**Scientist:** How does a small protein cover a greasy, helical surface interspersed with arginines? It has to bury hydrocarbon while leaving those charges water or a polar partner. That is the problem at this site on the nitrous oxide-stimulated promoter protein from Slackia.

The target sequence is: MVDHEKRSENSVDKTVERTYERLGKRIRDRFSDKAVARDIVTLGGMTEIYCADHHDPSERVPFESEATKAGVYPTRKIPSLCPSCAAHLRYGETRRALCRREPRPSCKTCANHCYEPEEAAWQRMAMAYAGPRALFRGHAIEAVRHLIQTRLR

The starting 64-residue minibinder is: SKKEYLQKHYYGDYPEAKKIIEKALNEIETTLSKDEAVEFVLEAFKENIEEVYDKEYGPDSDDN

The two are predicted to dock like this:
Amino acid sequence: MVDHEKRSENSVDKTVERTYERLGKRIRDRFSDKAVARDIVTLGGMTEIYCADHHDPSERVPFESEATKAGVYPTRKIPSLCPSCAAHLRYGETRRALCRREPRPSCKTCANHCYEPEEAAWQRMAMAYAGPRALFRGHAIEAVRHLIQTRLR
Amino acid sequence: SKKEYLQKHYYGDYPEAKKIIEKALNEIETTLSKDEAVEFVLEAFKENIEEVYDKEYGPDSDDN
Repeated sequence: MVDHEKRSENSVDKTVERTYERLGKRIRDRFSDKAVARDIVTLGGMTEIYCADHHDPSERVPFESEATKAGVYPTRKIPSLCPSCAAHLRYGETRRALCRREPRPSCKTCANHCYEPEEAAWQRMAMAYAGPRALFRGHAIEAVRHLIQTRLR
Repeated sequence: SKKEYLQKHYYGDYPEAKKIIEKALNEIETTLSKDEAVEFVLEAFKENIEEVYDKEYGPDSDDN
């Protein structure tokens, strides 16, 4: 049971590790793009809202990733996440950095998606939970943009 | 119940949510007038809260 949960998050992190092995330069180059950086920080804040409301505070630690090491997150915006949510955020960071669609659609409404199906489902669920709550937690502009985008299809 | 959830998360927060949405729309380009955009976003906010309720608890199935 415990091994199953660790195996699941380890699988996501192994995927992330392999992605960096093959595309790390491209991903890291994208961290200096202001829109990519902004979207990554937003994703981190949204993931933290979900994690804080669903997962044990004792398991939540300051998040670490290639993006945090690169300074993408202001110190005050580094989320505290449980291991499972941290793995999901690391995955999302790579996919956002590699996404070249412009203008970028909401991941909820994107027909041609780069996420694996189970990760896309997780991301959709977590963002649907966090989006409305972000209005009151310092992410109002992004929350409003998300609400508009999900209704324009 | 969905009604209680909406009372807590939509109607109870409506004045503050409206102010926040109005401010955020100053940063977002739209073809709607300001008042139309605010109304559109508030309706979307309500619908999003309803969707979260349905996904977390399932739609209310109580007989009417």

**Colleague:** All structures and binding effects here are computed, not measured. The binder begins with its first helix against the target's Leu135, Phe136, Ile141 and Val144, and its second reaching from Ala128 to Arg151. Edits are always in the binder, and residues numbered above 100 are always the target's.

**Scientist:** Does Phe45→Ser + Val52→Glu weaken or strengthen binding?

**Colleague:** Neither; predicted binding is steady. On the second helix, Phe45 originally covers Pro132, Leu135 and Phe136, while Val52 meets Ala128 and Tyr129. The variant has no reliable placement, so the tie says little about whether polar groups fit there. The starting design remains the parent, the one we keep editing.

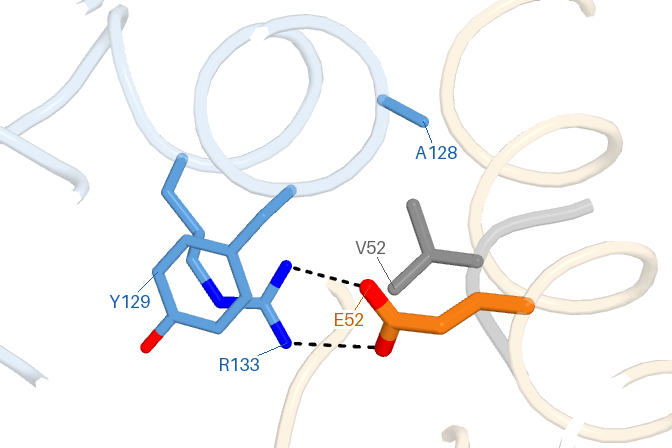
Val52→Glu near target Ala128, Tyr129 and Arg133, with the old side chain gray, the new one orange and target residues blue. Only one of the repeated predictions is pictured each time, with dashes for its possible hydrogen bonds; the description keeps to bonds found in a majority of the models.

**Scientist:** Is the Glu16→Arg + Ala44→Gly variant predicted to strengthen or weaken binding?

**Colleague:** Predicted binding stays about the same, and the parent stands. In it, Glu16 on the first helix touches Phe136. Ala44 on the second meets Leu147 and Arg151, its backbone hydrogen-bonding to that arginine. The variant's position is again uncertain, so contacts cannot explain the result.

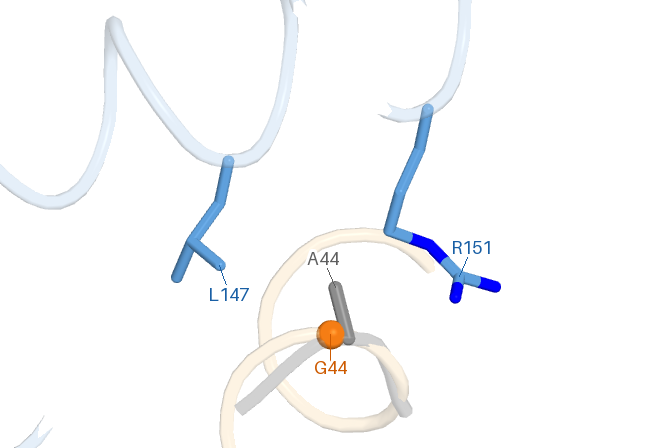
Ala44→Gly beside target Leu147 and Arg151.

**Scientist:** How would Glu51→Tyr change the interaction?

**Colleague:** It would be expected to strengthen it greatly. Glu51, on the second helix, forms a salt bridge with Arg151. Tyrosine instead lies against Arg124, Met125 and Ala128, and the binder's Val52 and Glu56 also gain contact with Met125. The benefit plausibly comes from seating this end of the helix against more of the target. This variant becomes the parent.

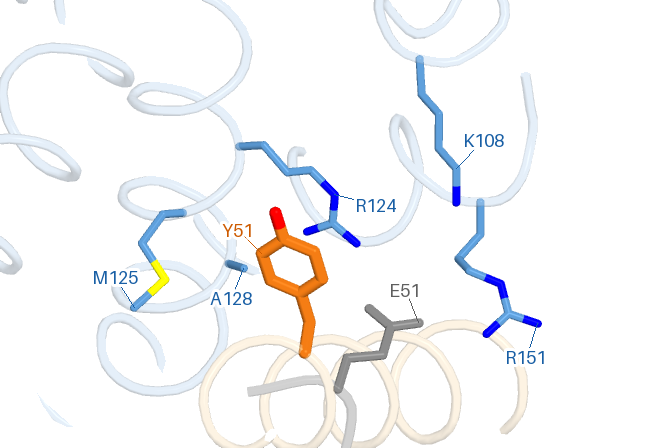
Glu51→Tyr with target Arg124, Met125, Ala128 and Arg151.

**Scientist:** Does Ile20→Leu + Ile49→Phe weaken or strengthen binding?

**Colleague:** It strengthens predicted binding, and both edits carry forward. Position 20 on the first helix still meets Leu135 and Phe136, and position 49 on the second still meets Pro132. Nearby, the binder's Phe45 trades Phe136 for Gly131 and Leu147, and Asn48 gains a hydrogen bond to Arg151. The reshaped hydrophobic surface may settle better, though neither edit can be credited alone.

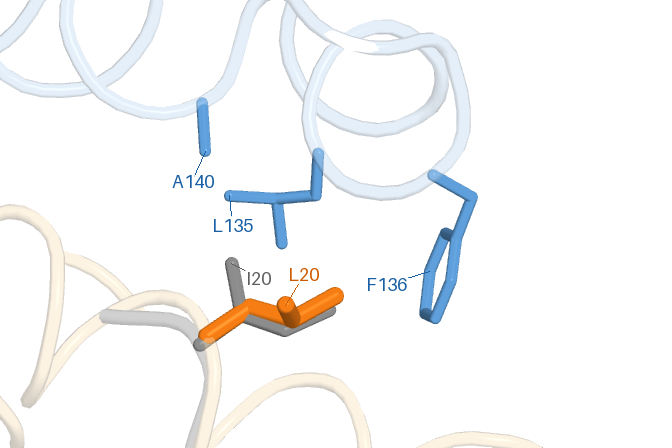
Ile20→Leu near target Leu135, Phe136 and Ala140.

**Scientist:** Is Ile28→Val predicted to strengthen or weaken binding?

**Colleague:** Neither; the prediction hardly moves. In the loop after the first helix, Ile28 touches Ile141, Val144 and Arg145. The shorter valine meets Arg145 and Ile148, while the binder's Glu27 gains a backbone hydrogen bond to Arg145 and Phe40 reaches Ile148. Gains may offset losses, and the parent keeps isoleucine.

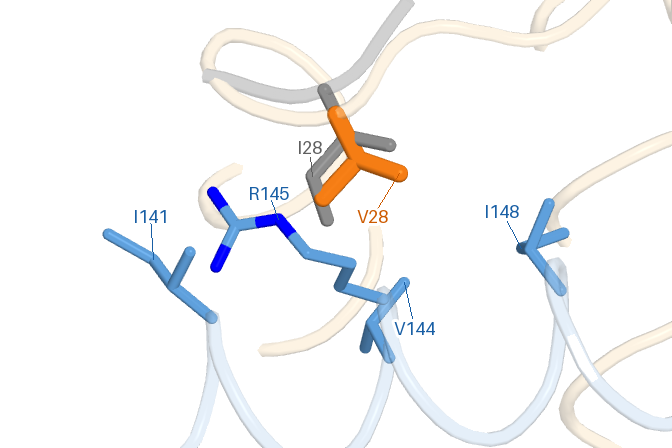
Ile28→Val among target Ile141, Val144, Arg145 and Ile148.

**Scientist:** How would Ala44→Gly + Tyr51→Glu change the interaction?

**Colleague:** The modelled interaction would be much the same, so neither edit is kept. Glycine only grazes Leu147, where alanine rests, and Arg151. Glu51 gives up tyrosine's contacts with Met125 and Ala128, and the binder's Glu56 loses Met125. This time, though, Glu51 forms a salt bridge with Arg124, which may compensate. Tyrosine's advantage seems to depend on the surrounding sequence.

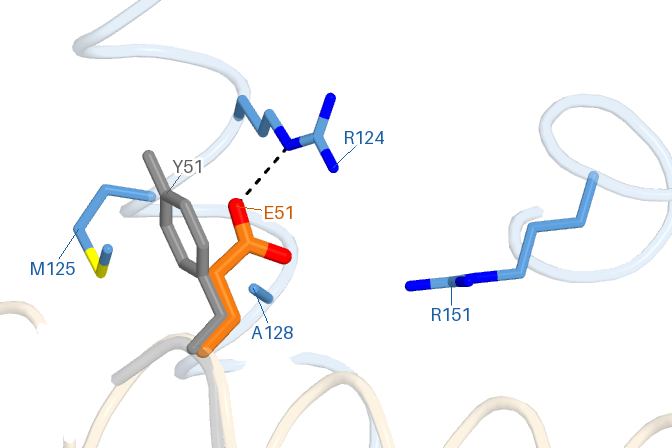
Tyr51→Glu with target Arg124, Met125, Ala128 and Arg151.

**Scientist:** Does Asp13→Asn + Phe49→Tyr weaken or strengthen binding?

**Colleague:** It strengthens computed binding, giving a new parent. Position 13, on the first helix, loses its charge and stays against Phe136. Position 49 gains a hydroxyl and stays against Pro132. A neutral amide may be easier to hold beside an aromatic ring, but the unchanged contacts don't explain the gain or show which edit supplies it.

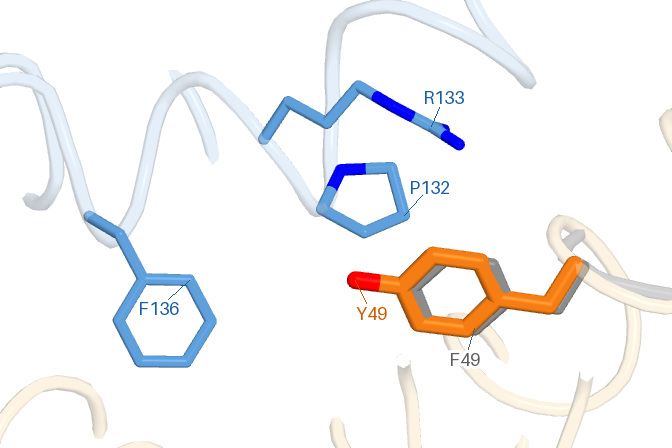
Phe49→Tyr near target Pro132, Arg133 and Phe136.

**Scientist:** Is the Glu27→Met variant predicted to strengthen or weaken binding?

**Colleague:** It is predicted to weaken it sharply, so glutamate stays. Glu27 lies against Ile141 at the end of the first helix. Methionine might seem a natural partner for isoleucine, yet the variant cannot be placed with confidence. Charge or polarity may matter here, although the contacts don't show why.

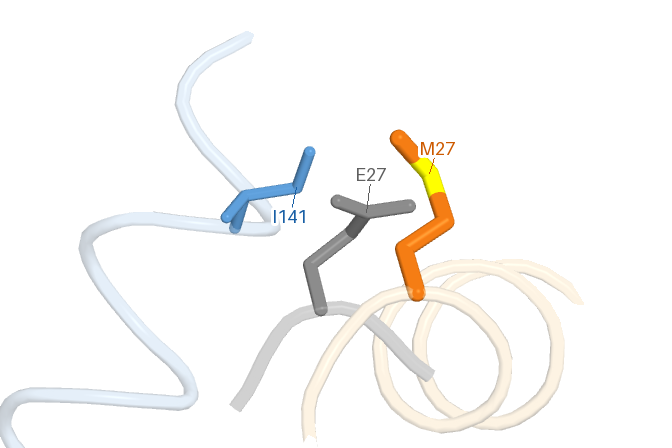
Glu27→Met beside target Ile141.

**Scientist:** How would Tyr5→His + Phe40→Met change the interaction?

**Colleague:** It would weaken it, by prediction, and the pair is dropped. Tyr5, early in the first helix, hydrogen-bonds to Arg133, whereas the shorter histidine finds no lasting partner. On the second helix, Met40 keeps phenylalanine's contact with Arg151 but exchanges Leu152 for Ile148, which the binder's Val41 loses. Either edit could be responsible.

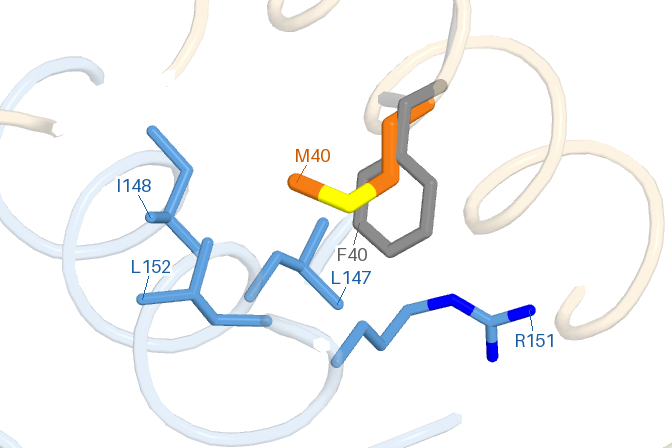
Phe40→Met among target Leu147, Ile148, Arg151 and Leu152.

**Scientist:** Does Ala44→Gly + Tyr49→Phe weaken or strengthen binding?

**Colleague:** Neither; modelled binding holds steady, and the parent is unchanged. Losing alanine's methyl group loosens the contact with Leu147, while either ring at 49 covers Pro132. This step suggests that neither the methyl nor the hydroxyl is essential.

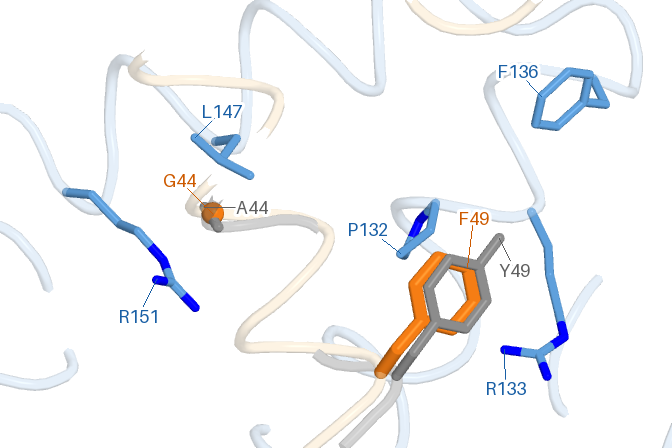
Tyr49→Phe + Ala44→Gly with target Pro132, Arg133, Phe136, Leu147 and Arg151.

**Scientist:** Is Asn13→Phe + Thr31→Tyr predicted to strengthen or weaken binding?

**Colleague:** It is predicted to weaken it greatly, so both are set aside. Phe13 touches Phe136 as asparagine does, and in the loop Tyr31 reaches Leu152, where threonine has no stable contact. However, the binder's Val52 and Glu56 both lose Met125. The added bulk may shift the binder and unseat the far end of its second helix.

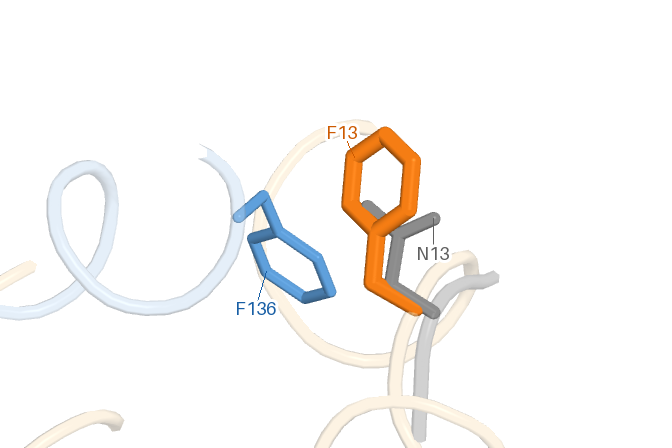
Asn13→Phe beside target Phe136.

**Scientist:** How would Glu27→Asp change the interaction?

**Colleague:** It likely wouldn't change predicted binding, and the parent keeps Glu27. Aspartate is shorter but retains both the negative charge and the contact with Ile141. Set beside the methionine result, this suggests that an acidic or polar group matters more here than length.

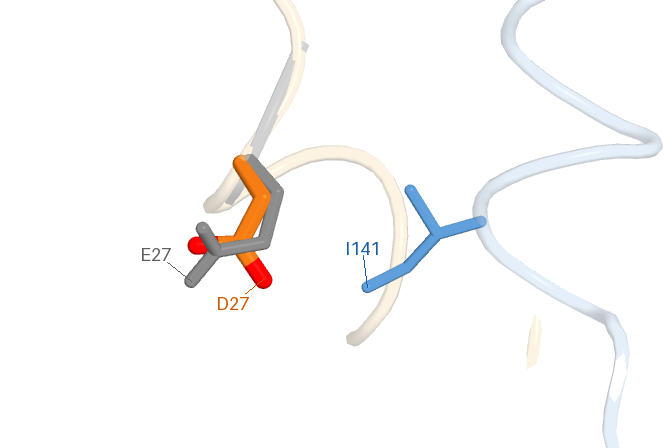
Glu27→Asp beside target Ile141.

**Scientist:** Does Tyr5→Asp + Val52→Arg weaken or strengthen binding?

**Colleague:** It weakens predicted binding severely and is not kept. In the parent, Tyr5 hydrogen-bonds to Arg133, and Val52 nestles among Met125, Ala128 and Tyr129. The variant has no dependable placement. A long, charged arginine probably suits that nonpolar spot poorly, but losing the tyrosine may also contribute.

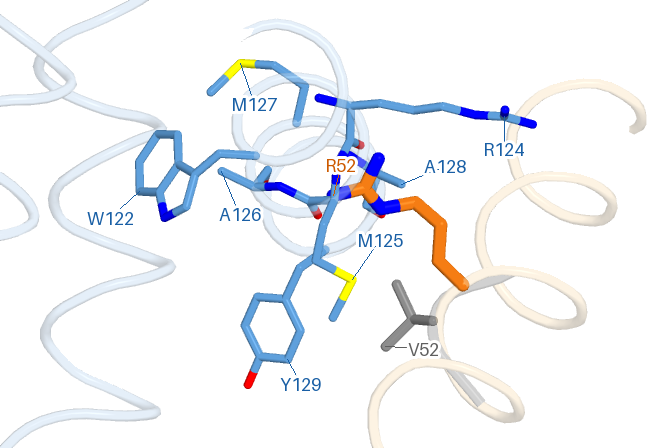
Val52→Arg, laid onto the parent's pose, with target residues including Met125, Ala128 and Tyr129.

**Scientist:** Is Leu20→Ala predicted to strengthen or weaken binding?

**Colleague:** Neither; predicted binding is about level. Alanine keeps Leu135 but loses Phe136. The binder's Ala17 also loses Phe136, and Val41 loses Ile148. These contacts appear dispensable in this setting, so position 20 may not need much bulk. Leucine stays in the parent.

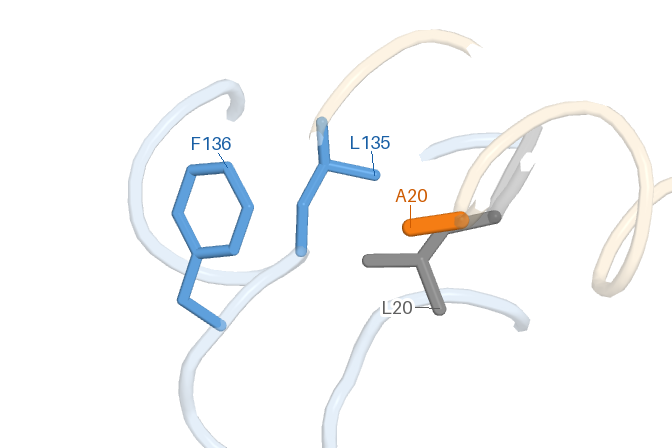
Leu20→Ala near target Leu135 and Phe136.

**Scientist:** How would Thr30→Phe change the interaction?

**Colleague:** No real change is expected, so threonine stays. This loop residue only brushes Ile148 and Leu152, and phenylalanine merely skims Ile148. Elsewhere in the binder, Leu25 gains Ile148, Val41 loses it, and Ile21 loses Val144. The ring probably buries too little surface to help.

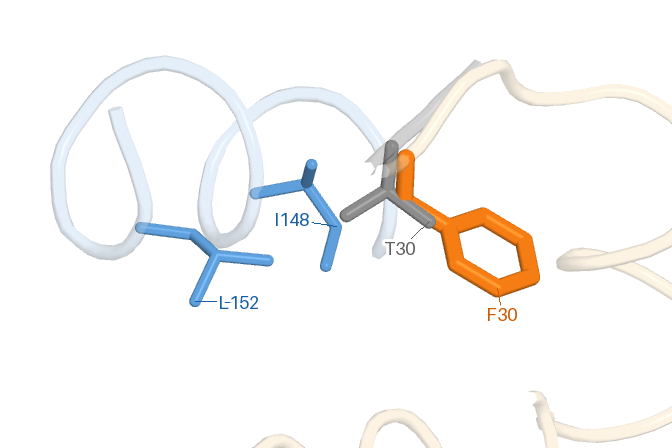
Thr30→Phe near target Ile148 and Leu152.

**Scientist:** Does Ile28→Arg + Phe45→Glu weaken or strengthen binding?

**Colleague:** It weakens computed binding by a wide margin, and the parent stands. Ile28 normally covers Ile141, Val144 and Arg145, while Phe45 sits among Gly131, Pro132, Leu135 and Leu147. With both positions charged, no trustworthy arrangement emerges. Stripping water from charges against such nonpolar surfaces is probably costly, though this step cannot separate the two edits.

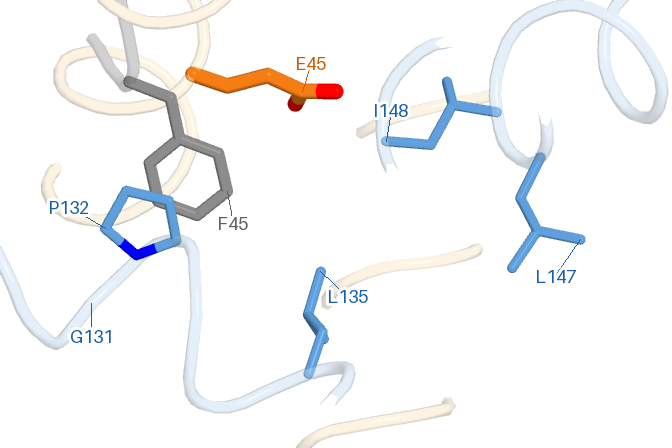
Phe45→Glu among target Gly131, Pro132, Leu135, Leu147 and Ile148.

**Scientist:** Is the Asn48→Ser + Tyr49→Phe variant predicted to strengthen or weaken binding?

**Colleague:** Neither; the prediction stays about the same, as does the parent. On the second helix, serine keeps asparagine's contacts with Ala128 and Pro132 but lacks its hydrogen bond to Arg151. Phe49 still covers Pro132, and the binder's Val41 loses Ile148. The hydrogen bond seems to add little, perhaps because water can replace it.

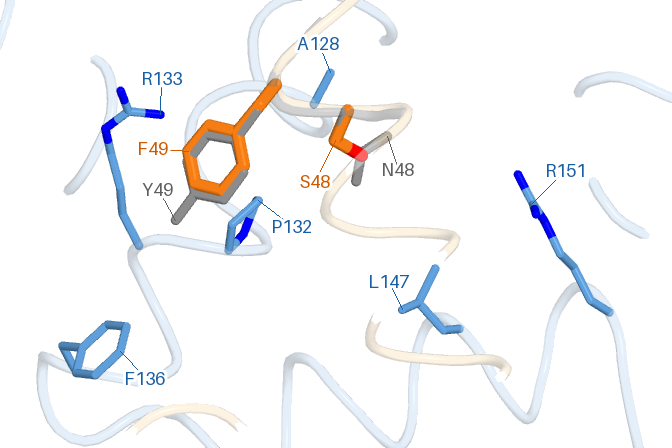
Asn48→Ser + Tyr49→Phe with target Ala128, Pro132, Arg133, Phe136, Leu147 and Arg151.

**Scientist:** Which design comes out best overall?

**Colleague:** The one from the seventh step, which differs from the start by Asp13→Asn + Ile20→Leu + Ile49→Tyr + Glu51→Tyr. It is predicted to bind far better than the start, with a confidently modelled interface.

Its sequence is: SKKEYLQKHYYGNYPEAKKLIEKALNEIETTLSKDEAVEFVLEAFKENYEYVYDKEYGPDSDDN

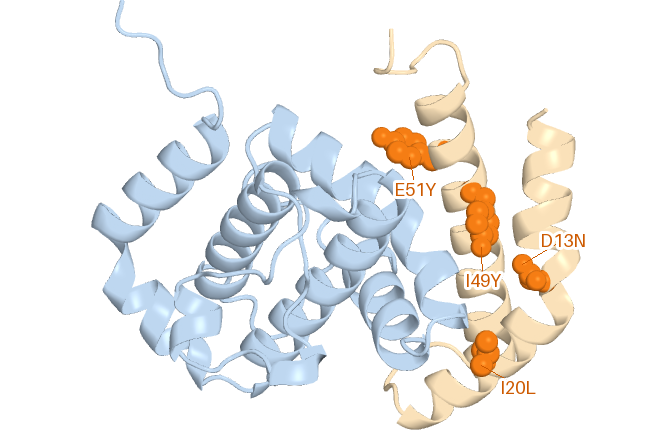
The whole final complex, with the target pale blue, the binder pale orange and side chains that differ from the start as orange spheres.

**Scientist:** So what does this target want from a binder?

**Colleague:** The predictions favor a continuous nonpolar face. The binder's Phe45 lies over Pro132, Leu135 and Leu147, its Ala24 and Ile28 over Ile141 and Val144, and its Val52 over Met125, Ala128 and Tyr129. They also favor a second helix that reaches Arg124 and Met125. Tyr51 provides the only gain traceable to a single edit, although glutamate paired with Arg124 holds level in a later variant.

Around that face, the favored designs have an aromatic ring at 49, with or without a hydroxyl, and an acidic residue at 27. Asn13, Tyr5 and Phe40 are worth keeping, though their evidence comes from paired edits. Positions 20, 28, 44 and 48 tolerate smaller side chains.

The predictions argue against methionine at 27 and, again from paired edits, against charges at 28, 45 and 52 or large rings at 13 and 31 together. They favor hydrophobic side chains where these fit the target's surface, with polar residues kept at positions such as 13 and 27.